# Reshaping a nanobody against a PadR family regulator

The target is a PadR family transcriptional regulator from unclassified Actinomycetota.

Target sequence: MASGNVGDVSFGARSSYLRSCALLLLTEGPKHGYELLVQLSERGYGDADPGGLYRALRSMEEEGLVCSSWEYGDFGPARRVYAVTEQGVVELRDSVATMRDMRRRLSRFLRHYRNLADESLATESAARAS

Starting nanobody: QVQLQESGGGLVQAGGSLRLSCVASGRTSGIDGMVWFRQAPGKERKFVAAIFFGTTLYAESVKGRFTISRDNAKNTVHLQMNSLKPEDTAVYYCHSYNEITDEQYWGKGTQVTVSS

Here is the predicted structure of the unmutated complex.
Amino acid sequence: MASGNVGDVSFGARSSYLRSCALLLLTEGPKHGYELLVQLSERGYGDADPGGLYRALRSMEEEGLVCSSWEYGDFGPARRVYAVTEQGVVELRDSVATMRDMRRRLSRFLRHYRNLADESLATESAARAS
Amino acid sequence: QVQLQESGGGLVQAGGSLRLSCVASGRTSGIDGMVWFRQAPGKERKFVAAIFFGTTLYAESVKGRFTISRDNAKNTVHLQMNSLKPEDTAVYYCHSYNEITDEQYWGKGTQVTVSS
């Protein structure tokens, strides 16, 4: 059973989003950690959070969601590149479903708030007119 | 164990140039790349340029104006900033990460101010 308490959900939600963004980018092909960092920033998936990204990559590798290998250049040192696994793709799809549900809940919340704000303005206007 | 120190910031008029340096000292073996970030007041930190493993990468907003380069003999990375704009005003930080030890290193930052 994979569930957390309220504190875990709040902190895990940010961590879960960063993980999901990294997995999404890796579906485009293998990338070095610096490449992921650059693309996260440039594509508007979040602010530069190098520490968070590095921790997420190590955690996901331990969980089997990504794997890494060394790529060798002609004359330079080898570099570590990450790739998404089949399990990582499944995790991404689950995260997308969660994100869609979260969007629906947020939309409901914001509509409710707006309706209450509109009722407060109407009440204040009626009170002042009397 | 590793210390990063930025220098070269200052006040410059739009259209001008500045050259930032980031010097790494201490146990610098295993440092395979360096990244410049910047943070404007009230804004979140953004990527500027990176050099690692013979590759250079640039944020779209600085492409063609900024050039990152490395002097391995001095453990120094430079950021040449040309055609500066007021939107380039920020504190510039250098950053490095050791993938083997999971250690991050950050400089204290250098202020760049571009007046219109």

Every structure and outcome here is a prediction, with no binding measurements behind it.

## CDR1, CDR2 and the target surface around Arg79

The first design is D32S+G33Q+F53D, numbered sequentially along the chain. The nanobody's Asp32 has no steady partner, its Gly33 grazes target Tyr34, and its Phe53 rests against target His32, Pro77 and Arg79. The combination is expected to enhance affinity and becomes the current lead. Ser32 now meets target Pro77 and Gln33 hydrogen-bonds to target Tyr54, while Asp53 makes only glancing contact. The new CDR1 contacts may outweigh the lost aromatic packing, though no single substitution can be credited.

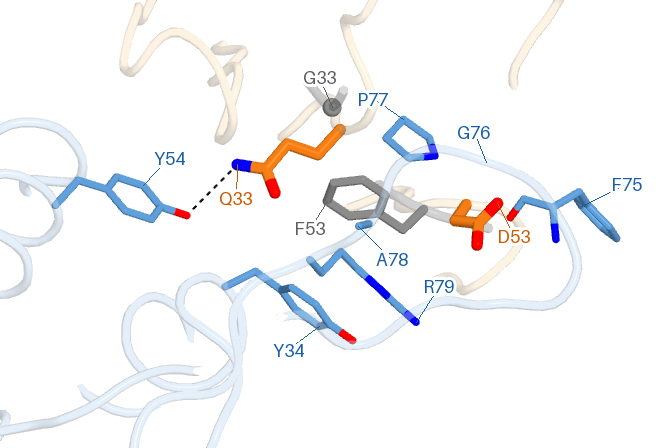
F53D and G33Q, with old side chains in gray, new ones in orange, and target residues including Tyr34, Tyr54 and Arg79 in blue. The close-ups each come from a single predicted structure, whose polar contacts are dashed; the description keeps to bonds found in a majority of the models.

F52E+H95Y+Y97M replaces three rings: Phe52 against target Tyr34 and Arg79, His95 against target Pro50, and Tyr97 against target Tyr54. This is expected to hurt badly. The nanobody can no longer be placed reliably, so there are no new contacts to read. Burying a carboxylate where a phenyl ring sat is one possible cost.

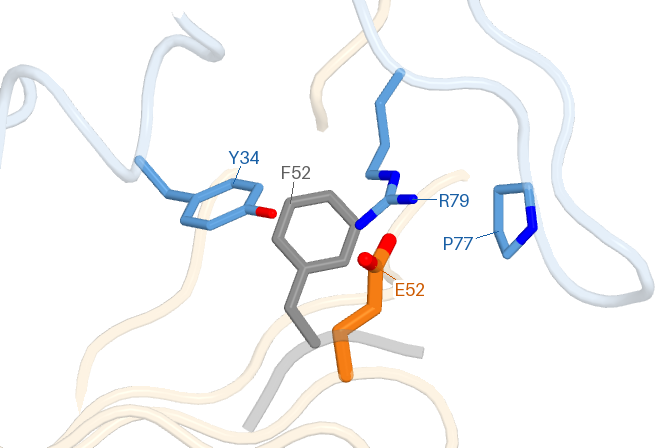
F52E overlaid on the current lead's pose, near target Tyr34, Pro77 and Arg79.

F52V alone changes that same phenylalanine beside target Tyr34 and Arg79. The design is expected to be a much stronger binder and takes over as the current lead. Valine keeps both partners, and in CDR3 Ile100 gains contact with target Trp70. Probably a compact hydrophobic side chain fits here with less crowding, letting the neighboring loops settle.

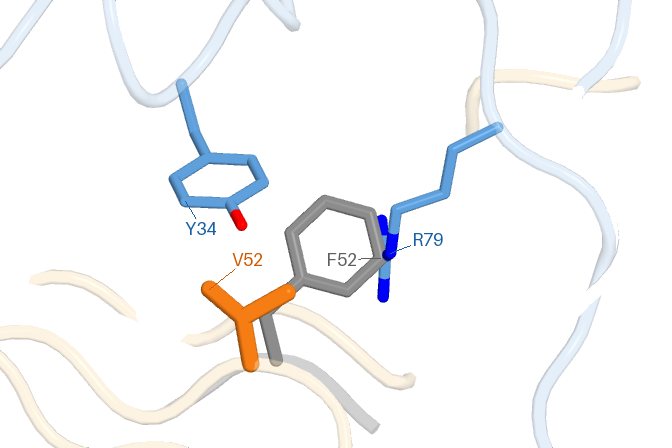
F52V beside target Tyr34 and Arg79.

In this lead, Asp53 forms a salt bridge with target Arg79, Tyr97 lies against target Tyr54, and Ile100 touches target Trp70. Changing all three, as D53Y+Y97S+I100L, is expected to reduce affinity sharply. No trustworthy pose emerges, but giving up a charge pair and an aromatic contact together could account for the loss.

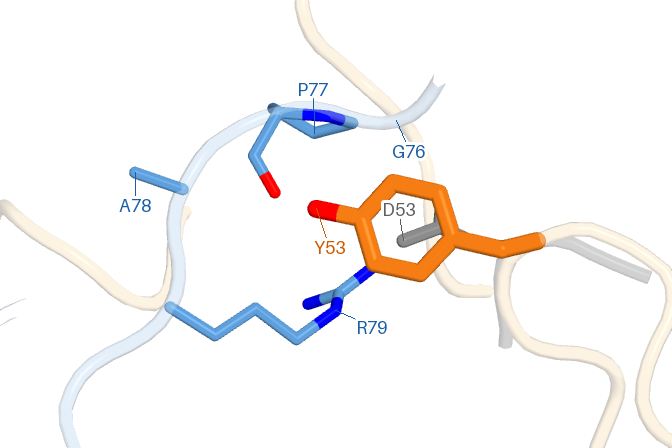
D53Y superimposed on the current lead's pose, alongside target Gly76 through Arg79.

## The target helices carrying Tyr34 and Tyr54

G54K+Q104E alters the nanobody's Gly54, which has no stable contact, and its Gln104, which hydrogen-bonds to the backbone of target Gly51. The pair is expected to help, and both substitutions are carried forward. Lys54 finds no steady partner, and Glu104 keeps the backbone bond. The difference appears at the nanobody's Glu99, which leaves target Arg79 to lie against target Tyr54 and hydrogen-bond to target Tyr82. The benefit may therefore be indirect, through the seating of CDR3.

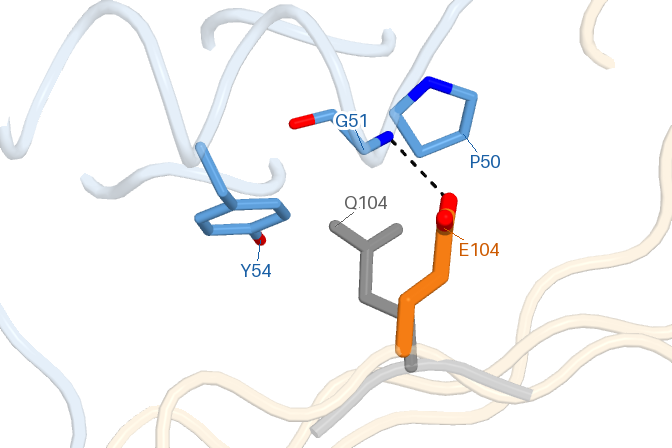
Q104E with target Pro50, Gly51 and Tyr54.

V52F+L57F+Y97F puts phenylalanine in place of Val52, which touches target Tyr34 and Arg79, Leu57, also on Tyr34, and Tyr97, on target Tyr54. The result is expected to be a far weaker binder. Each ring still meets its tyrosine, and Phe57 adds target Val38, but position 52 loses Arg79. Meanwhile, framework Arg45 loses its backbone hydrogen bonds to target Asp47 and Ala48, suggesting that extra bulk in CDR2 levers the framework away.

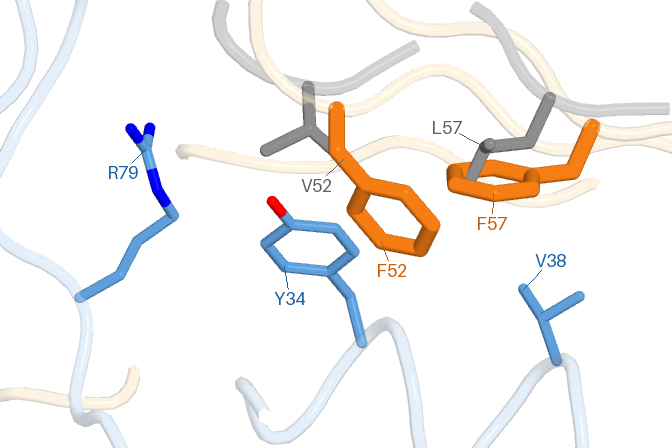
V52F and L57F near target Tyr34, Val38 and Arg79.

L57A+Y97F revisits Leu57 and Tyr97, the partners of target Tyr34 and Tyr54 respectively. It is expected to reduce affinity. Ala57 falls out of steady contact, while Phe97 stays on Tyr54. The bond from Glu99 to target Tyr82 disappears, as does the packing of framework Phe47 on target Glu42. Alanine is plausibly too short, although the missing hydroxyl at 97 could also matter.

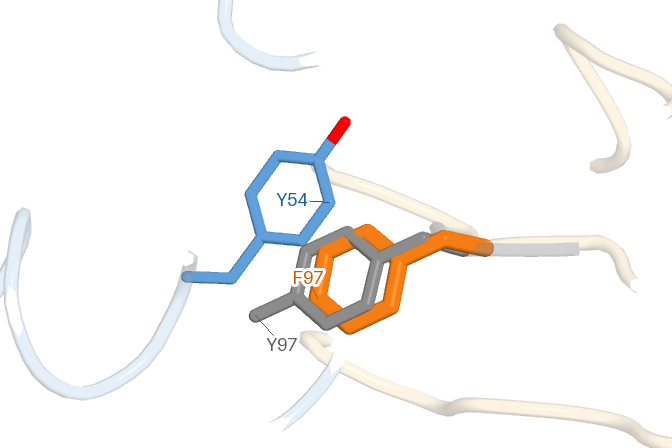
Y97F against target Tyr54.

## CDR1 and the target's Pro77 loop

G30I+S32Y+V52N changes Gly30, which brushes target Pro77, Ser32, which sits against target Pro77 and Arg79, and Val52, on target Tyr34 and Arg79. Together these are expected to hurt. New contacts do form: Ile30 reaches target Phe75 and Asn52 hydrogen-bonds to Tyr34. However, Tyr32 and Asn52 both lose Arg79, and a polar amide at 52 may not repay the cost of shedding its water.

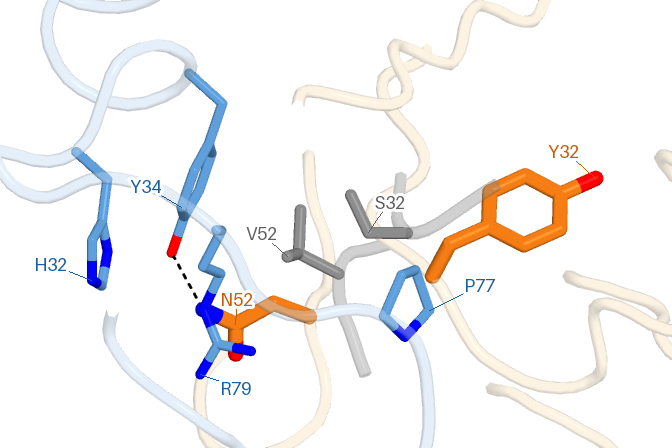
S32Y and V52N among target His32, Tyr34, Pro77 and Arg79.

S32Y by itself isolates the serine on target Pro77 and Arg79. Affinity is expected to stay about the same, so the current lead keeps serine. Tyrosine holds both contacts, apparently with room for its ring. This points to G30I, V52N or their combination with Tyr32 as the source of the preceding loss.

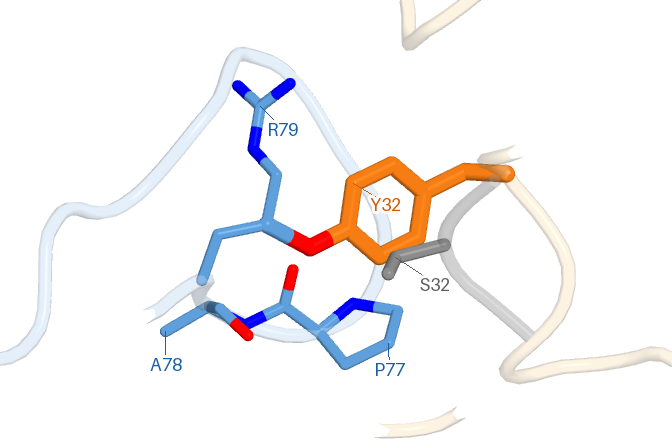
S32Y next to target Pro77, Ala78 and Arg79.

G30S+Y97V replaces the glycine skimming target Pro77 and the tyrosine lying on target Tyr54. A much weaker binder is expected. Ser30 has no lasting contact. Val97 still touches Tyr54, but nearby Glu99 loses its packing on target Tyr54 and Arg80 and its bond to target Tyr82. Tyr97 may thus brace CDR3, though a cost from replacing the flexible glycine cannot be excluded.

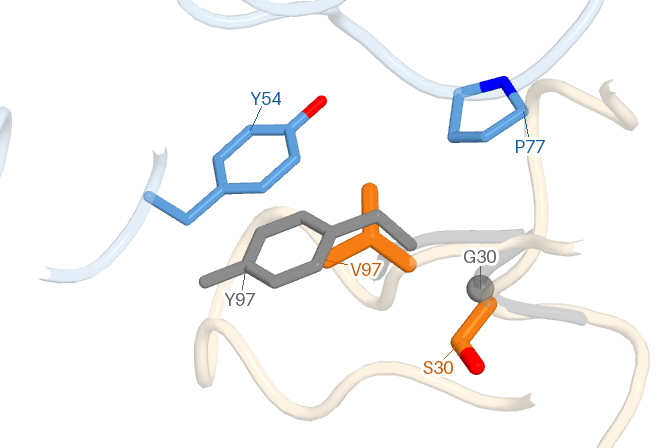
Y97V and G30S with target Tyr54 and Pro77.

## The target's strands and adjoining surfaces

In D53M+A59H+E99W, two of the outgoing residues are peripheral: Asp53 now only skims target Phe75 and Arg79, and Ala59 grazes target Glu42. Glu99 nestles among target Tyr54, Trp70 and Arg80, hydrogen-bonding to the Arg80 backbone and to target Tyr82. The substitutions are expected to reduce affinity greatly. The modelled complex is too uncertain to interpret, but a bulky indole seems unlikely to reproduce glutamate's polar network.

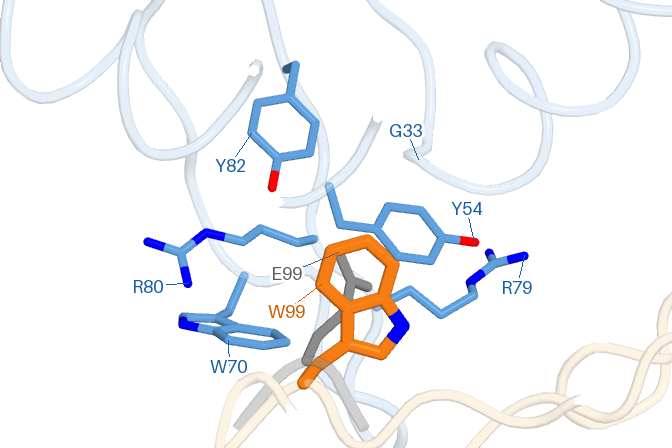
E99W laid onto the current lead's pose, among target Tyr54, Trp70, Arg80 and Tyr82.

S29G+I31E+D53K changes three lightly engaged residues, with Ser29 and Ile31 near target Pro77 and Asp53 near target Phe75 and Arg79. This is expected to hurt severely. The Glu31 backbone bonds to Arg79, but Ser32 loses Pro77, and Glu99 loses its packing on target Arg80 and its bond to target Tyr82. Lys53 brings positive charge close to Arg79, so repulsion may contribute alongside a rearranged CDR1.

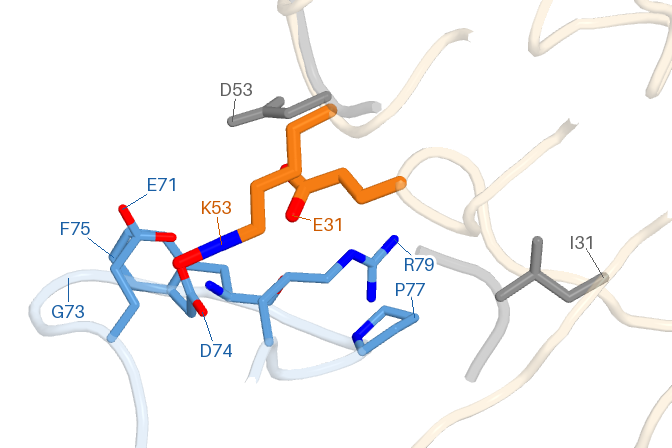
D53K and I31E near target Phe75, Pro77 and Arg79.

S32W+H95L replaces the serine on target Pro77 and Arg79 and the histidine on target Pro50. The design is expected to be a far weaker binder. Trp32 lies against target Gly76 and Pro77, while Leu95 scarcely reaches Pro50. The whole pose shifts, pulling framework Phe37 off target Leu37 and Ala48. Since position 32 accepts tyrosine, losing His95 is the likelier cause, though tryptophan is not tested alone.

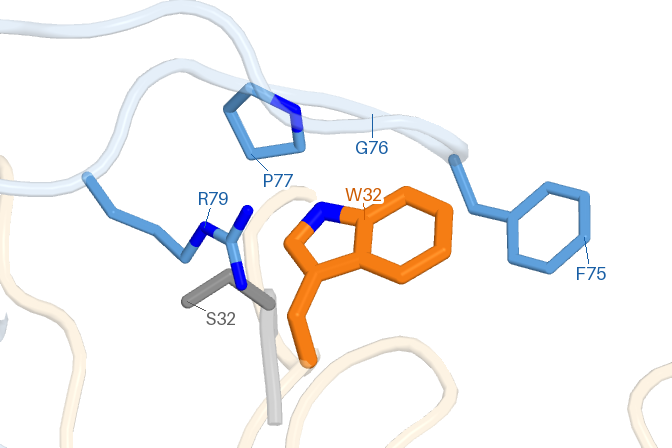
S32W beside target Phe75, Gly76, Pro77 and Arg79.

G30W+V52Y enlarges Gly30, at the fringe of target Pro77, and Val52, against target Tyr34 and Arg79. It is expected to reduce affinity substantially. Trp30 remains marginal, whereas Tyr52 keeps both partners and adds hydrogen bonds to Arg79 and the Pro77 backbone. Yet Gln33 loses its bond to target Tyr54, and framework Glu44 approaches the like charge of target Asp47. A large ring at 52 may again disturb the wider fit.

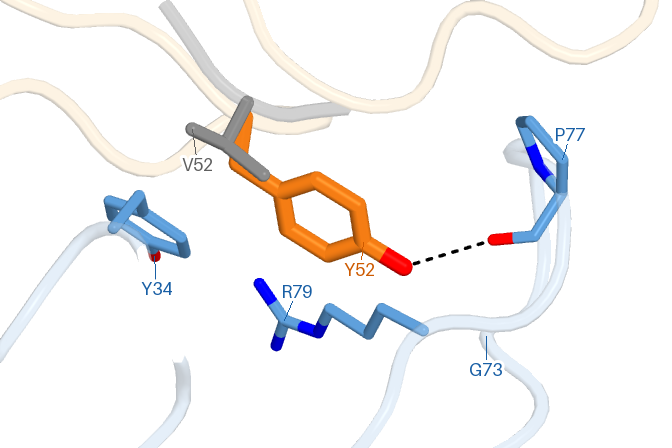
V52Y with target Tyr34, Gly73, Pro77 and Arg79.

S32L puts an aliphatic side chain where serine meets target Pro77 and Arg79. It is expected neither to help nor to hurt appreciably, and is not kept. Leucine makes the same contacts, consistent with a tolerant position.

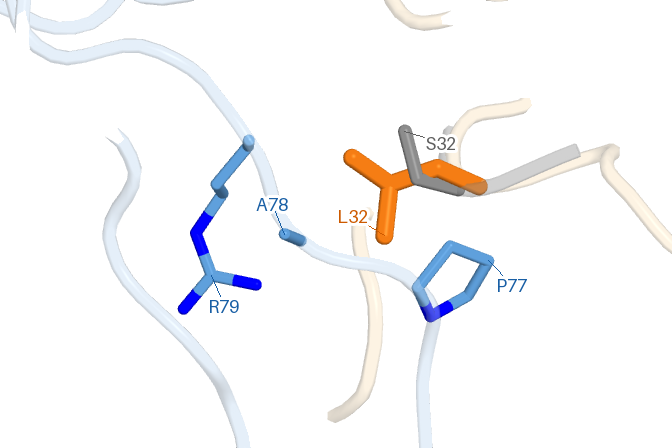
S32L alongside target Pro77, Ala78 and Arg79.

I100K exchanges the isoleucine resting on target Trp70 for lysine. Little change in affinity is expected, and the current lead stands. Lysine also lies against Trp70, its methylene groups probably standing in for isoleucine's hydrocarbon surface.

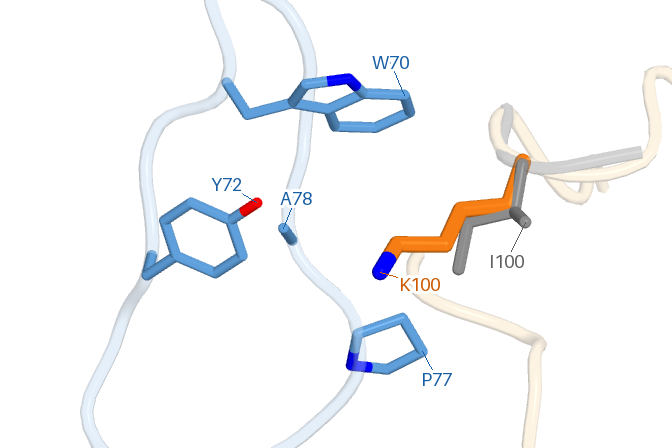
I100K near target Trp70, Tyr72, Pro77 and Ala78.

## The whole interface

The best design overall carries D32S+G33Q+F52V+F53D+G54K+Q104E. It is expected to be a much stronger binder than the starting nanobody, and its interface is predicted with confidence.

Final nanobody: QVQLQESGGGLVQAGGSLRLSCVASGRTSGISQMVWFRQAPGKERKFVAAIVDKTTLYAESVKGRFTISRDNAKNTVHLQMNSLKPEDTAVYYCHSYNEITDEEYWGKGTQVTVSS

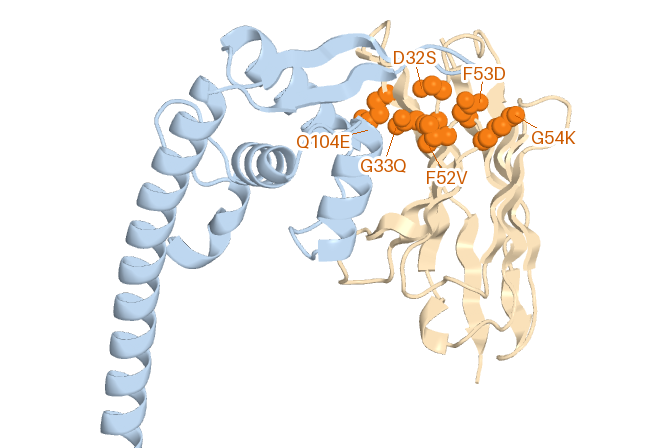
The final complex, with the target in pale blue, the nanobody in pale orange and the substituted side chains as orange spheres.

The predictions favor a compact hydrophobic residue at nanobody position 52, against target Tyr34 and Arg79. Valine there is the only gain traced to a single substitution, and designs replacing it with aromatic or polar residues all fare worse.

With less certainty, because these positions change in groups, the predictions favor Gln33 bonding to target Tyr54, Tyr97 lying against that same ring, His95 on target Pro50 and Leu57 on target Tyr34. They also favor acidic side chains at 53, near target Arg79, and at 99, where glutamate bonds to the target's Arg80 backbone and Tyr82. Lys54 and Glu104 in the nanobody are supported only as a pair.

The framework contacts appear worth preserving, with Phe37 and Trp106 on target Pro50, Phe47 on target Val38, and Arg45 paired backbone to backbone with target Ala48. There is more freedom at nanobody position 32, which accepts serine, tyrosine or leucine, and at 100, which accepts isoleucine or lysine. The changes to avoid are those that add bulk or local hydrogen bonds while loosening the framework or the network around Glu99.